Antibody Fv variants against a cyanovirin-N homolog

The starting design was an antibody Fv that had no reliably modelled position on its target, the cyanovirin-N homolog from Tuber borchii. All structures here were computed rather than measured, and every statement about binding is a prediction drawn from a modelled interface.

Target sequence: MSYADSSRNAVLTNGGRTLRAECRNADGNWVTSELDLDTCIGNPNGFLGWGMQNFSHSSEDIKLEEGGRKLTCRPKTVDGGFRERQGIDLNRIQNVNGRLVFQ

Starting design: VH: EVQLVQSGAEVKKPGASVKVSCKASGYNIIKYAHHWVRQAPGQGLEWIGGIILGFGITFYRRKFQGRVTMTADTSTSTVYMELSSLRSEDTAVYYCARDYGNSRDFAYWGQGTLVTVSS VL: DVQVTQSPSSLSASVGDRVTITCRSSESLVTFDGHNLLSWYLHKPGKAPQLLIYEASNRASGVPDRFSGSGSGTDFTLTISSLQPEDFATYYCQQLYFGPFTFGQGTKVEIK

The two are predicted to dock like this:
């Protein structure tokens, strides 16, 4: 289950740290919502992980893929290099009555 | 030889703060993530948070946010964890650990620091 | 938080026995590129924890061959093929894919 099941026009803003989408609310109306992914995704050492912070501070080339269902990027490692492109399924982001939330 | 040596045991009253040190040798602390884990009496291991000096970031378990601060001093090769507003349930052995470098396993551990919070 | 649950909570075994401990995660621990982010540790009272297995199946440096890890996704197993007297300890799994990086509740292994 993903926000993408009930949302459209998902894009990344602010250099890739912010997810923006039009989310269908309980009344059936489409409302624009944003979520700062730096509040829920981190890069502890070259892999993306949920429930952490600030992944965008150490990642390059941040993209949405698969219709907004996956976030991909090139994350840094502590030794100063970049790992090959990594991804994370955005299955912990839900549309709750027109609002994007990390759950 | 990689080695993590922690500061000695502490006895604190509720409401106080404690700052535990973890002195590293045999490597450059900027290059690795360091984590803090505790074990209260009769309980399992509990991850508290971590610091990645090379990225300039910290990340804490939500239950500790607002009470924990993790810092480091590269000139002394020492990582610190400070826990404030202490409660009796914070009585535990506190461990620092270092990851292996390119994985998220906790390969090296300090000897542990007992912190006792008693009225 | 992602829960990891160990089974059994404790066991008694004789030297030479094969011991199996399981760890079940409430969420899949398989990354986008196929890594299972689960580790196993040995912990004795008064000592620091010791890494045994990382990424589900890789033995850490210096860990004897009798320790092996297996499993993927949500179900993982630590096996001690021939229990030795020094293997009396509490064993923990830890998931490292979802912050916070939660540990299992522990499995105490007692040796006669």

Residues are numbered sequentially along each chain, not by an antibody convention. Heavy and light residues belong to the antibody. Each variant was built on, and compared with, the best design up to that point, called the baseline.

The first variant combined heavy Asn102→Asp + light Asp33→His, in CDR-H3 and CDR-L1. With the starting placement uncertain, neither original residue could be assigned contacts. Predicted affinity probably decreased, and the starting design remained the baseline. The variant also lacked a dependable placement, leaving no structural explanation.

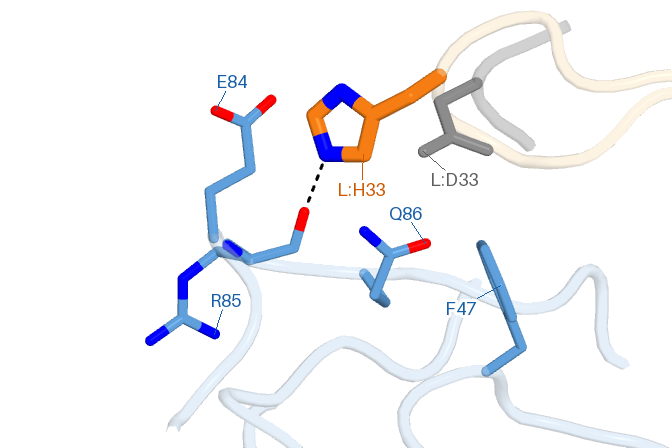
Light Asp33→His, with the old side chain in gray, the new one in orange, and target Phe47, Glu84, Arg85 and Gln86 in blue. These views use one predicted model apiece and draw its polar contacts as dashes; the text goes by what most predictions agree on, which may be fewer bonds.

Heavy Asn102→Tyr + heavy Arg104→Leu + light Phe32→Trp altered the same loops, again at residues with no assignable contacts. Predicted affinity increased, and this became the baseline. The antibody now took a defined position: heavy Tyr102 made a backbone hydrogen bond to target Arg83, heavy Leu104 lay against target Pro44 and Asn45, and light Trp32 covered target Lys70, Thr72, Gln86 and Gly87. Leucine plausibly suited the proline surface better than a charged arginine, and the broad indole could span neighboring strands, but no mutation was isolated.

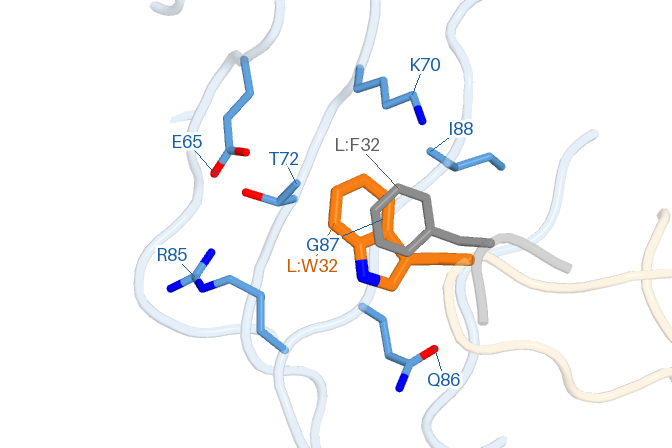
Light Phe32→Trp beside target Lys70, Thr72, Gln86 and Gly87.

Next came heavy Asp99→Gln + light Tyr97→Phe. The aspartate, in CDR-H3, had hydrogen-bonded to target Asn45, while the tyrosine, in CDR-L3, had grazed target Leu48 through Trp50, Met52, Gly87 and Ile88. The pair decreased predicted affinity and was set aside. Heavy Gln99 only brushed target Pro44 and Asn45, and light Phe97 only Leu48 and Gly49. Although contacts appeared around CDR-H2, the salt bridge from light Glu27 to target Arg92 disappeared, and the polar losses may have outweighed the gains.

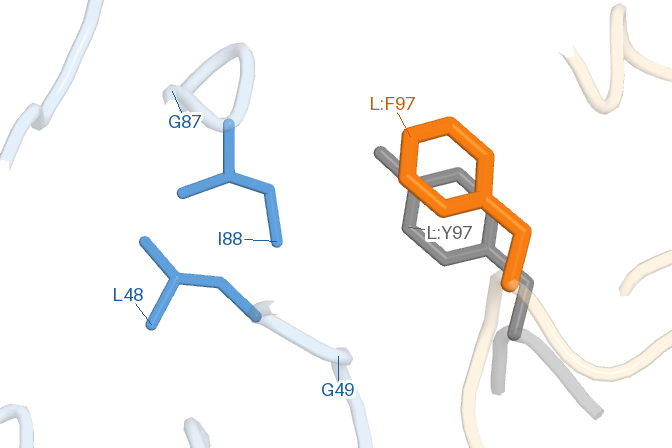
Light Tyr97→Phe in the paired variant, with target Leu48, Gly49, Gly87 and Ile88.

Light Tyr97→Phe was then made alone, removing the hydroxyl from the ring that loosely met the target's Trp50 loop and Ile88. Predicted affinity decreased, so the baseline stood. The antibody could no longer be placed with confidence, and contacts therefore could not explain the cost in this background.

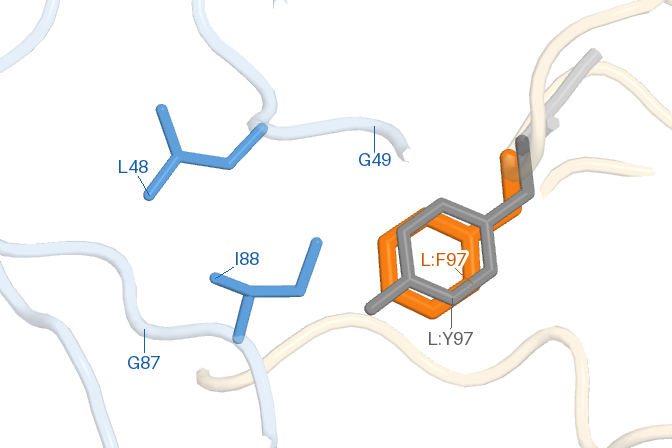
Light Tyr97→Phe alone, near target Leu48, Gly49, Gly87 and Ile88.

Heavy Asp99→Gln + light His35→Arg replaced the hydrogen-bond partner of target Asn45 and a CDR-L1 histidine resting on target Phe47. A large decrease in predicted affinity followed, and the pair was dropped. No trustworthy arrangement of the complex emerged. Both mutations shifted the antibody toward positive charge, but their individual effects could not be separated.

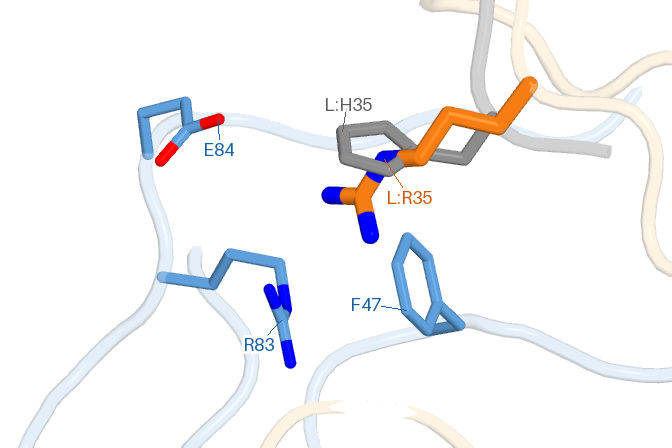
Light His35→Arg with target Phe47, Arg83 and Glu84.

Light Phe98→Gly removed a CDR-L3 ring that had leaned on target Trp50. Predicted affinity decreased, and phenylalanine stayed. Glycine made only glancing contact with target Trp50 and Met52, and heavy Ser103 lost its backbone hydrogen bond to target Asn45. New contacts around CDR-H2 apparently did not make up for the missing aromatic packing.

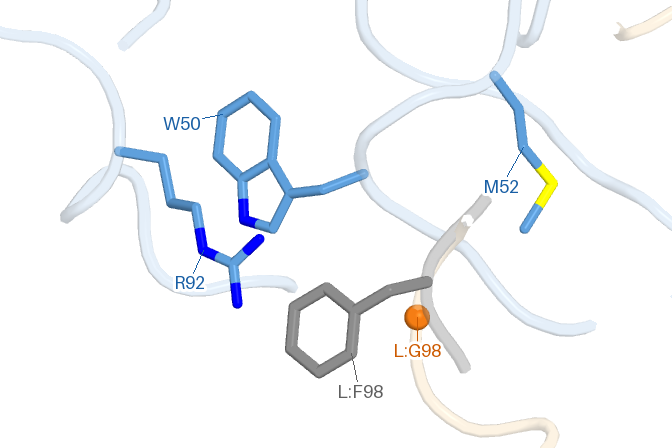
Light Phe98→Gly beside target Trp50, Met52 and Arg92.

In heavy Ile52→Tyr + light Glu27→Trp, aromatic residues replaced a CDR-H2 isoleucine touching target Pro44 and Val78 and the CDR-L1 glutamate paired with target Arg92. Predicted affinity was essentially unchanged, and the baseline was retained. Heavy Tyr52 kept only the proline contact, while light Trp27 lay against target Asn91 and Arg92. Added packing here and along the heavy chain may have offset the loss of the salt bridge and of the heavy Ser103 bond to target Asn45.

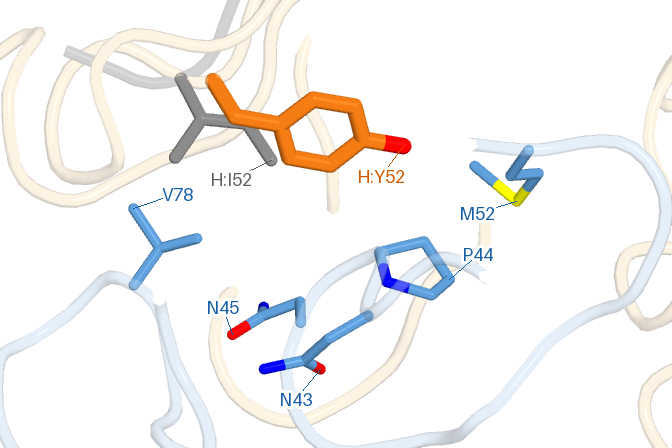
Heavy Ile52→Tyr among target Asn43, Pro44, Asn45, Met52 and Val78.

Light Thr31→Phe enlarged a CDR-L1 residue that sat against target Phe47. Predicted affinity decreased sharply, and the mutation was discarded. The model gave no reliable placement, so the reason is uncertain, but a phenyl ring may have been too large for the space threonine occupied.

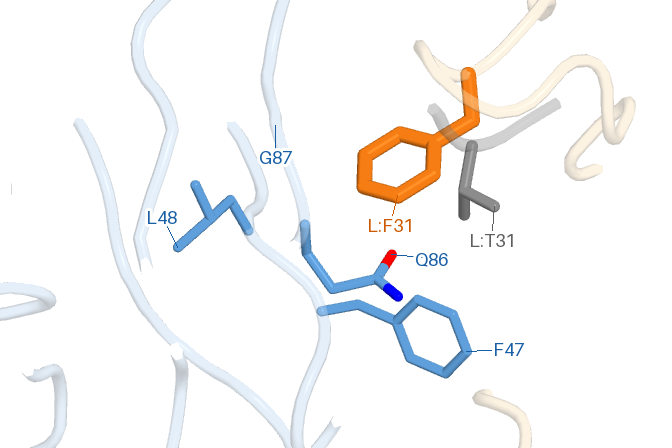
Light Thr31→Phe with target Phe47, Leu48, Gln86 and Gly87.

Heavy Gly101→Tyr + light Thr31→Phe joined that change beside target Phe47 to one in CDR-H3, where the glycine backbone had hydrogen-bonded to target Asn45 and to the backbone of Asp79. This also brought a large decrease in predicted affinity, and neither mutation was kept. The placement was again unresolved. Since light Phe31 had been so costly alone, little could be learned about the tyrosine.

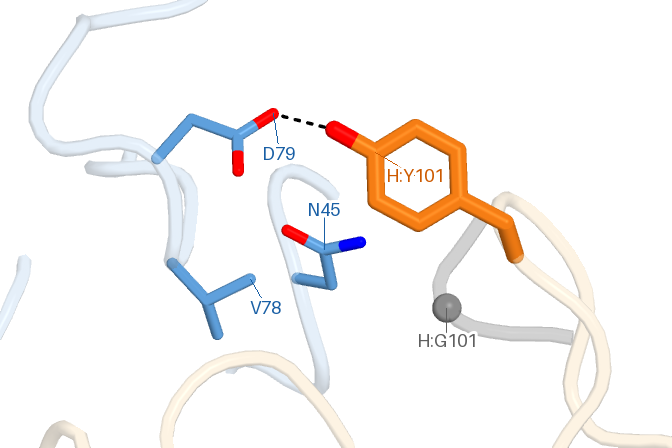
Heavy Gly101→Tyr near target Asn45, Val78 and Asp79, with the old binder laid onto the new pose.

Light Phe98→Met exchanged the ring on target Trp50 for a flexible hydrophobic chain. The exchange decreased predicted affinity and was not adopted. Methionine still reached target Trp50 and also met Arg92, and light Trp32 gained contact with target Ile88, but light Leu37 came away from target Phe47. Together with the glycine result, this suggested that a flat aromatic face mattered at light position 98.

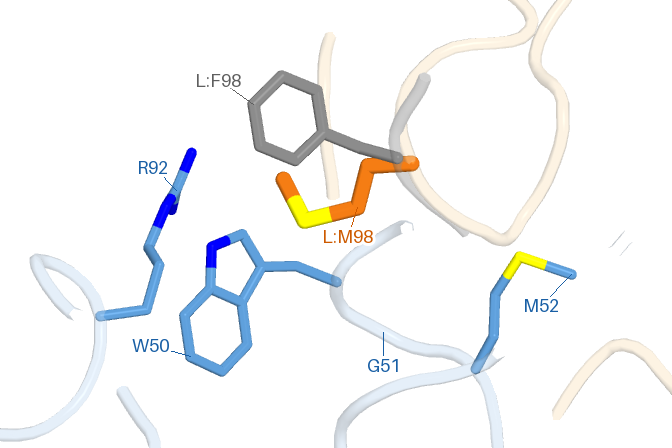
Light Phe98→Met beside target Trp50, Gly51, Met52 and Arg92.

Light Thr31→Val swapped a hydroxyl for a methyl group on the residue touching target Phe47. Predicted affinity increased, and valine entered the baseline. It met the same target ring. Valine has nearly the shape of threonine, so it probably offered a more nonpolar surface without the bulk of phenylalanine.

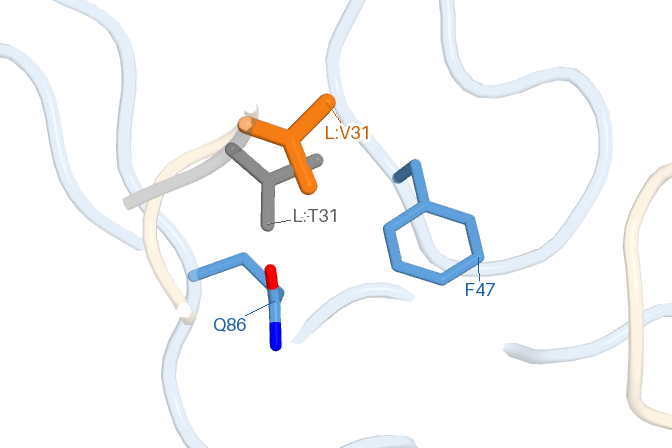
Light Thr31→Val with target Phe47 and Gln86.

Heavy Ile57→Asp + light Phe101→Trp changed a CDR-H2 residue that skimmed target Asn54 and a CDR-L3 ring seated on target Pro44 and Met52. With an increase in predicted affinity, both were carried forward. The aspartate remained peripheral, the tryptophan kept the same partners, and light Tyr97 settled against target Ile88. The larger ring may have filled its site better, or the interface edge may have suited a polar residue; neither was tested alone.

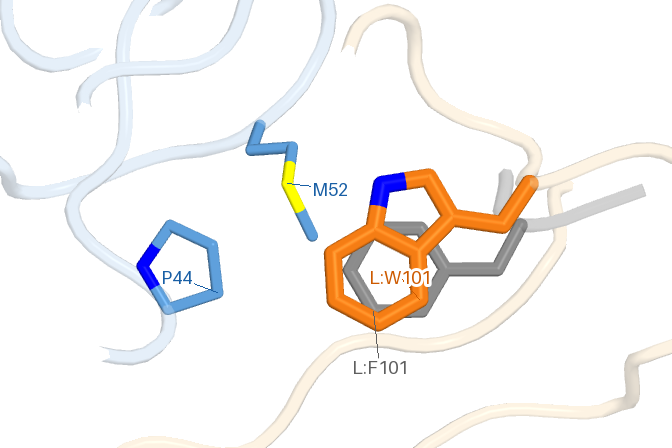
Light Phe101→Trp beside target Pro44 and Met52.

Light Tyr97→Phe was tried on this baseline, where the tyrosine now pressed against target Leu48, Gly49 and Ile88 and shared a main-chain hydrogen bond with Trp50. This time predicted affinity increased, and the mutation was kept. Phenylalanine preserved those interactions and added packing against target Trp50. The reversal suggested that removing the hydroxyl helped only once the ring was closely seated in this largely nonpolar patch.

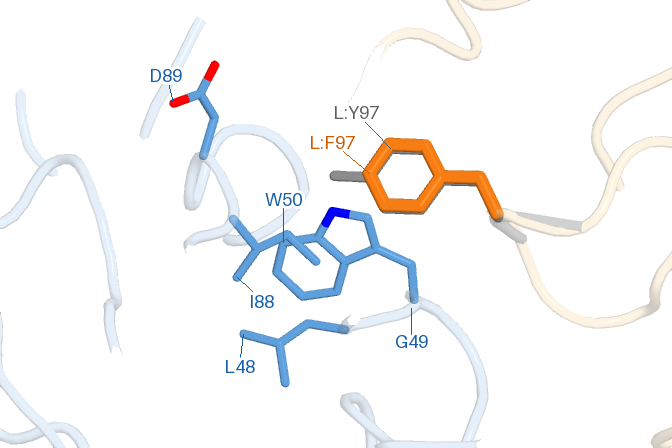
Light Tyr97→Phe among target Leu48, Gly49, Trp50, Ile88 and Asp89.

Light His35→Arg, now on its own, replaced the histidine lying against target Phe47. Predicted affinity held about level, so histidine remained. Arginine maintained that contact but brought its positive charge near target Arg83, while heavy Tyr102 gained packing and hydrogen bonding with that same target residue. Repulsion and new contacts may have roughly cancelled.

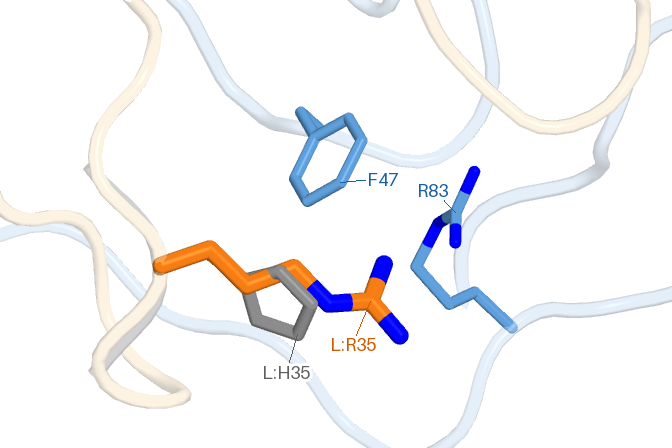
Light His35→Arg beside target Phe47 and Arg83.

Light Leu37→Met altered another CDR-L1 residue in contact with target Phe47. There was no appreciable change in predicted affinity, and leucine was retained. Methionine met the same ring, suggesting that either medium-sized hydrophobic chain could serve. New interactions of heavy Lys31 with target Asp79, and of light Trp32 with the backbone of target Arg85, brought no evident benefit.

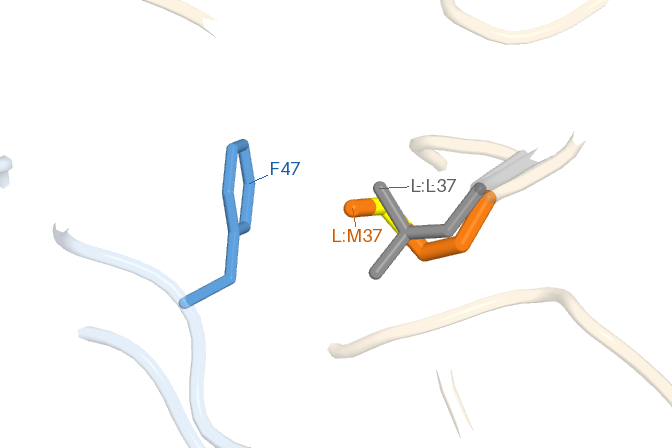
Light Leu37→Met with target Phe47.

Heavy Thr58→Ile + light Gly99→Ala involved a CDR-H2 threonine in faint contact with target Gln53 and a CDR-L3 glycine hydrogen-bonded, backbone to backbone, with target Trp50. Predicted affinity increased, making this the baseline. Alanine kept the bond and added packing against target Gly51, whereas isoleucine stayed marginal. The added methyl group is a plausible cause, though it was not isolated and contacts shifted elsewhere: light Glu55 reached target Phe47, while heavy Trp47 and Phe59 left target Met52 and Pro44, respectively.

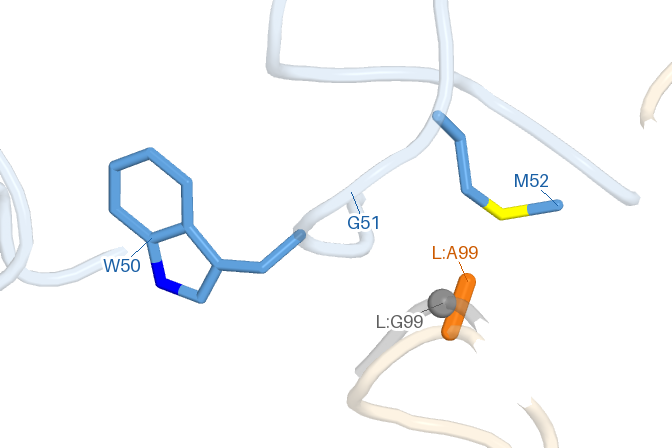
Light Gly99→Ala beside target Trp50, Gly51 and Met52.

Heavy Asp99→Gln was then made alone, replacing the aspartate hydrogen-bonded to target Asn45. The mutation increased predicted affinity and joined the baseline. Glutamine only grazed target Pro44, Asn45 and Val78. Heavy Lys31 gained packing and a hydrogen bond at target Asp79, but heavy Gly101 lost its backbone bonds and light Glu55 left target Phe47. These contacts did not clearly explain the gain, although a neutral side chain may have been easier to bury than a charged one.

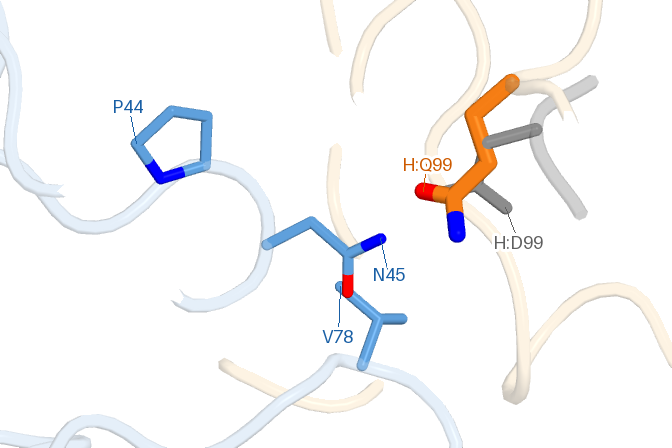
Heavy Asp99→Gln with target Pro44, Asn45 and Val78.

Heavy Ser103→Asn enlarged a CDR-H3 residue whose backbone hydrogen-bonded to target Asn45. Predicted affinity decreased, and serine stayed. Asparagine scarcely reached that target residue, and the backbone bond passed to heavy Tyr102. Heavy Phe59 gained target Gly51, but heavy Lys31 and Ile52 lost their hold on target Asp79 and Val78, respectively. The larger side chain may have nudged the heavy loops out of position.

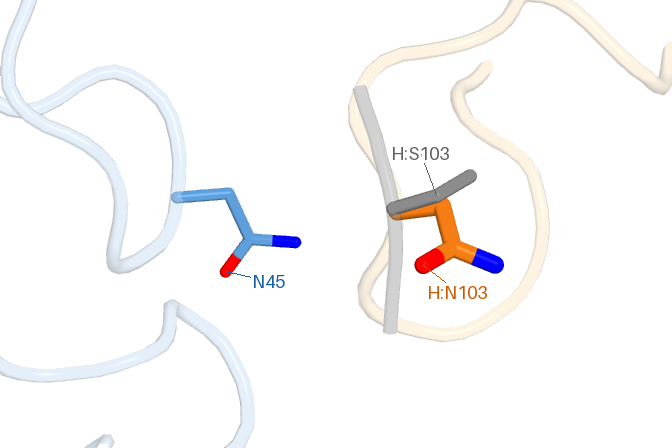
Heavy Ser103→Asn beside target Asn45.

Light Leu37→Phe + light Trp101→Gly changed the leucine on target Phe47 and the tryptophan on target Pro44 and Met52. Predicted affinity decreased greatly, and the pair was rejected. Light Phe37 still met target Phe47, but light Gly101 made no consistent contact, and the heavy chain traded contacts at target Val78 and Asp79 for others at Pro44 and Asn45. A cavity left by the indole was the likeliest cause, though the phenylalanine could have contributed.

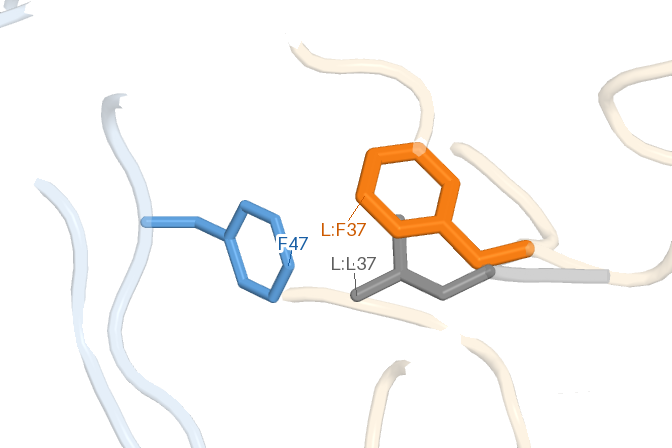
Light Leu37→Phe with target Phe47.

The best design overall was the baseline established by the lone heavy Asp99→Gln mutation. It carried heavy Ile57→Asp + Thr58→Ile + Asp99→Gln + Asn102→Tyr + Arg104→Leu and light Thr31→Val + Phe32→Trp + Tyr97→Phe + Gly99→Ala + Phe101→Trp. Its predicted affinity was far higher than that of the starting design, and its interface was modelled with confidence.

Final design: VH: EVQLVQSGAEVKKPGASVKVSCKASGYNIIKYAHHWVRQAPGQGLEWIGGIILGFGDIFYRRKFQGRVTMTADTSTSTVYMELSSLRSEDTAVYYCARQYGYSLDFAYWGQGTLVTVSS VL: DVQVTQSPSSLSASVGDRVTITCRSSESLVVWDGHNLLSWYLHKPGKAPQLLIYEASNRASGVPDRFSGSGSGTDFTLTISSLQPEDFATYYCQQLFFAPWTFGQGTKVEIK

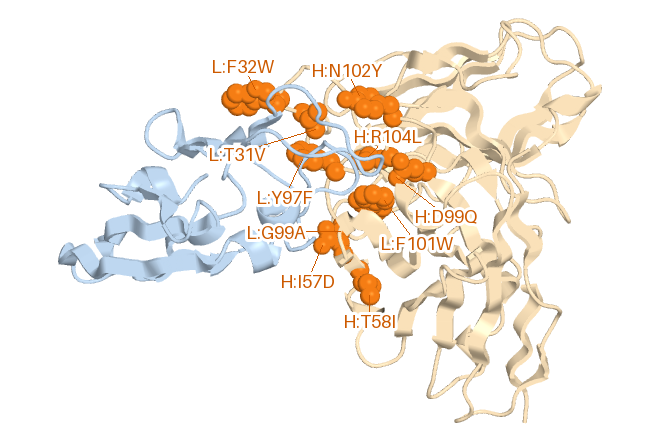
The whole final complex, with the target in pale blue, the binder in pale orange and the side chains that differ from the start as orange spheres.

Against this target, the predictions favor closely fitted nonpolar side chains along the target loop from Pro44 to Met52. In CDR-L3, that means aromatic rings at light 97 and 98 around target Trp50, alanine at light 99 against target Gly51, and a large ring at light 101 over target Pro44 and Met52, with main-chain hydrogen bonding to target Trp50 preserved. Target Phe47 was best served by a compact valine at light 31, with leucine or methionine at light 37 and histidine or arginine at light 35. Beyond that loop, light Trp32 covered the target's strands, light Asp33 hydrogen-bonded to target Gln86, and light Glu27 paired with target Arg92.

On the heavy chain, the predictions favor Leu104 against target Pro44, Asn45 and Phe47, Tyr102 against target Thr77 and Arg83, a small serine at 103 and, in the final background, a neutral glutamine at 99. Heavy Ile52, Phe55 and Phe59 supplied further packing, and heavy Lys31 met target Asp79. The predictions disfavor a bulky ring at light 31, asparagine at heavy 103, and removal of the ring at light 98 or, probably, light 101. They also favor revisiting a mutation after the interface has changed, since light Tyr97→Phe decreased predicted affinity in one background and increased it in another.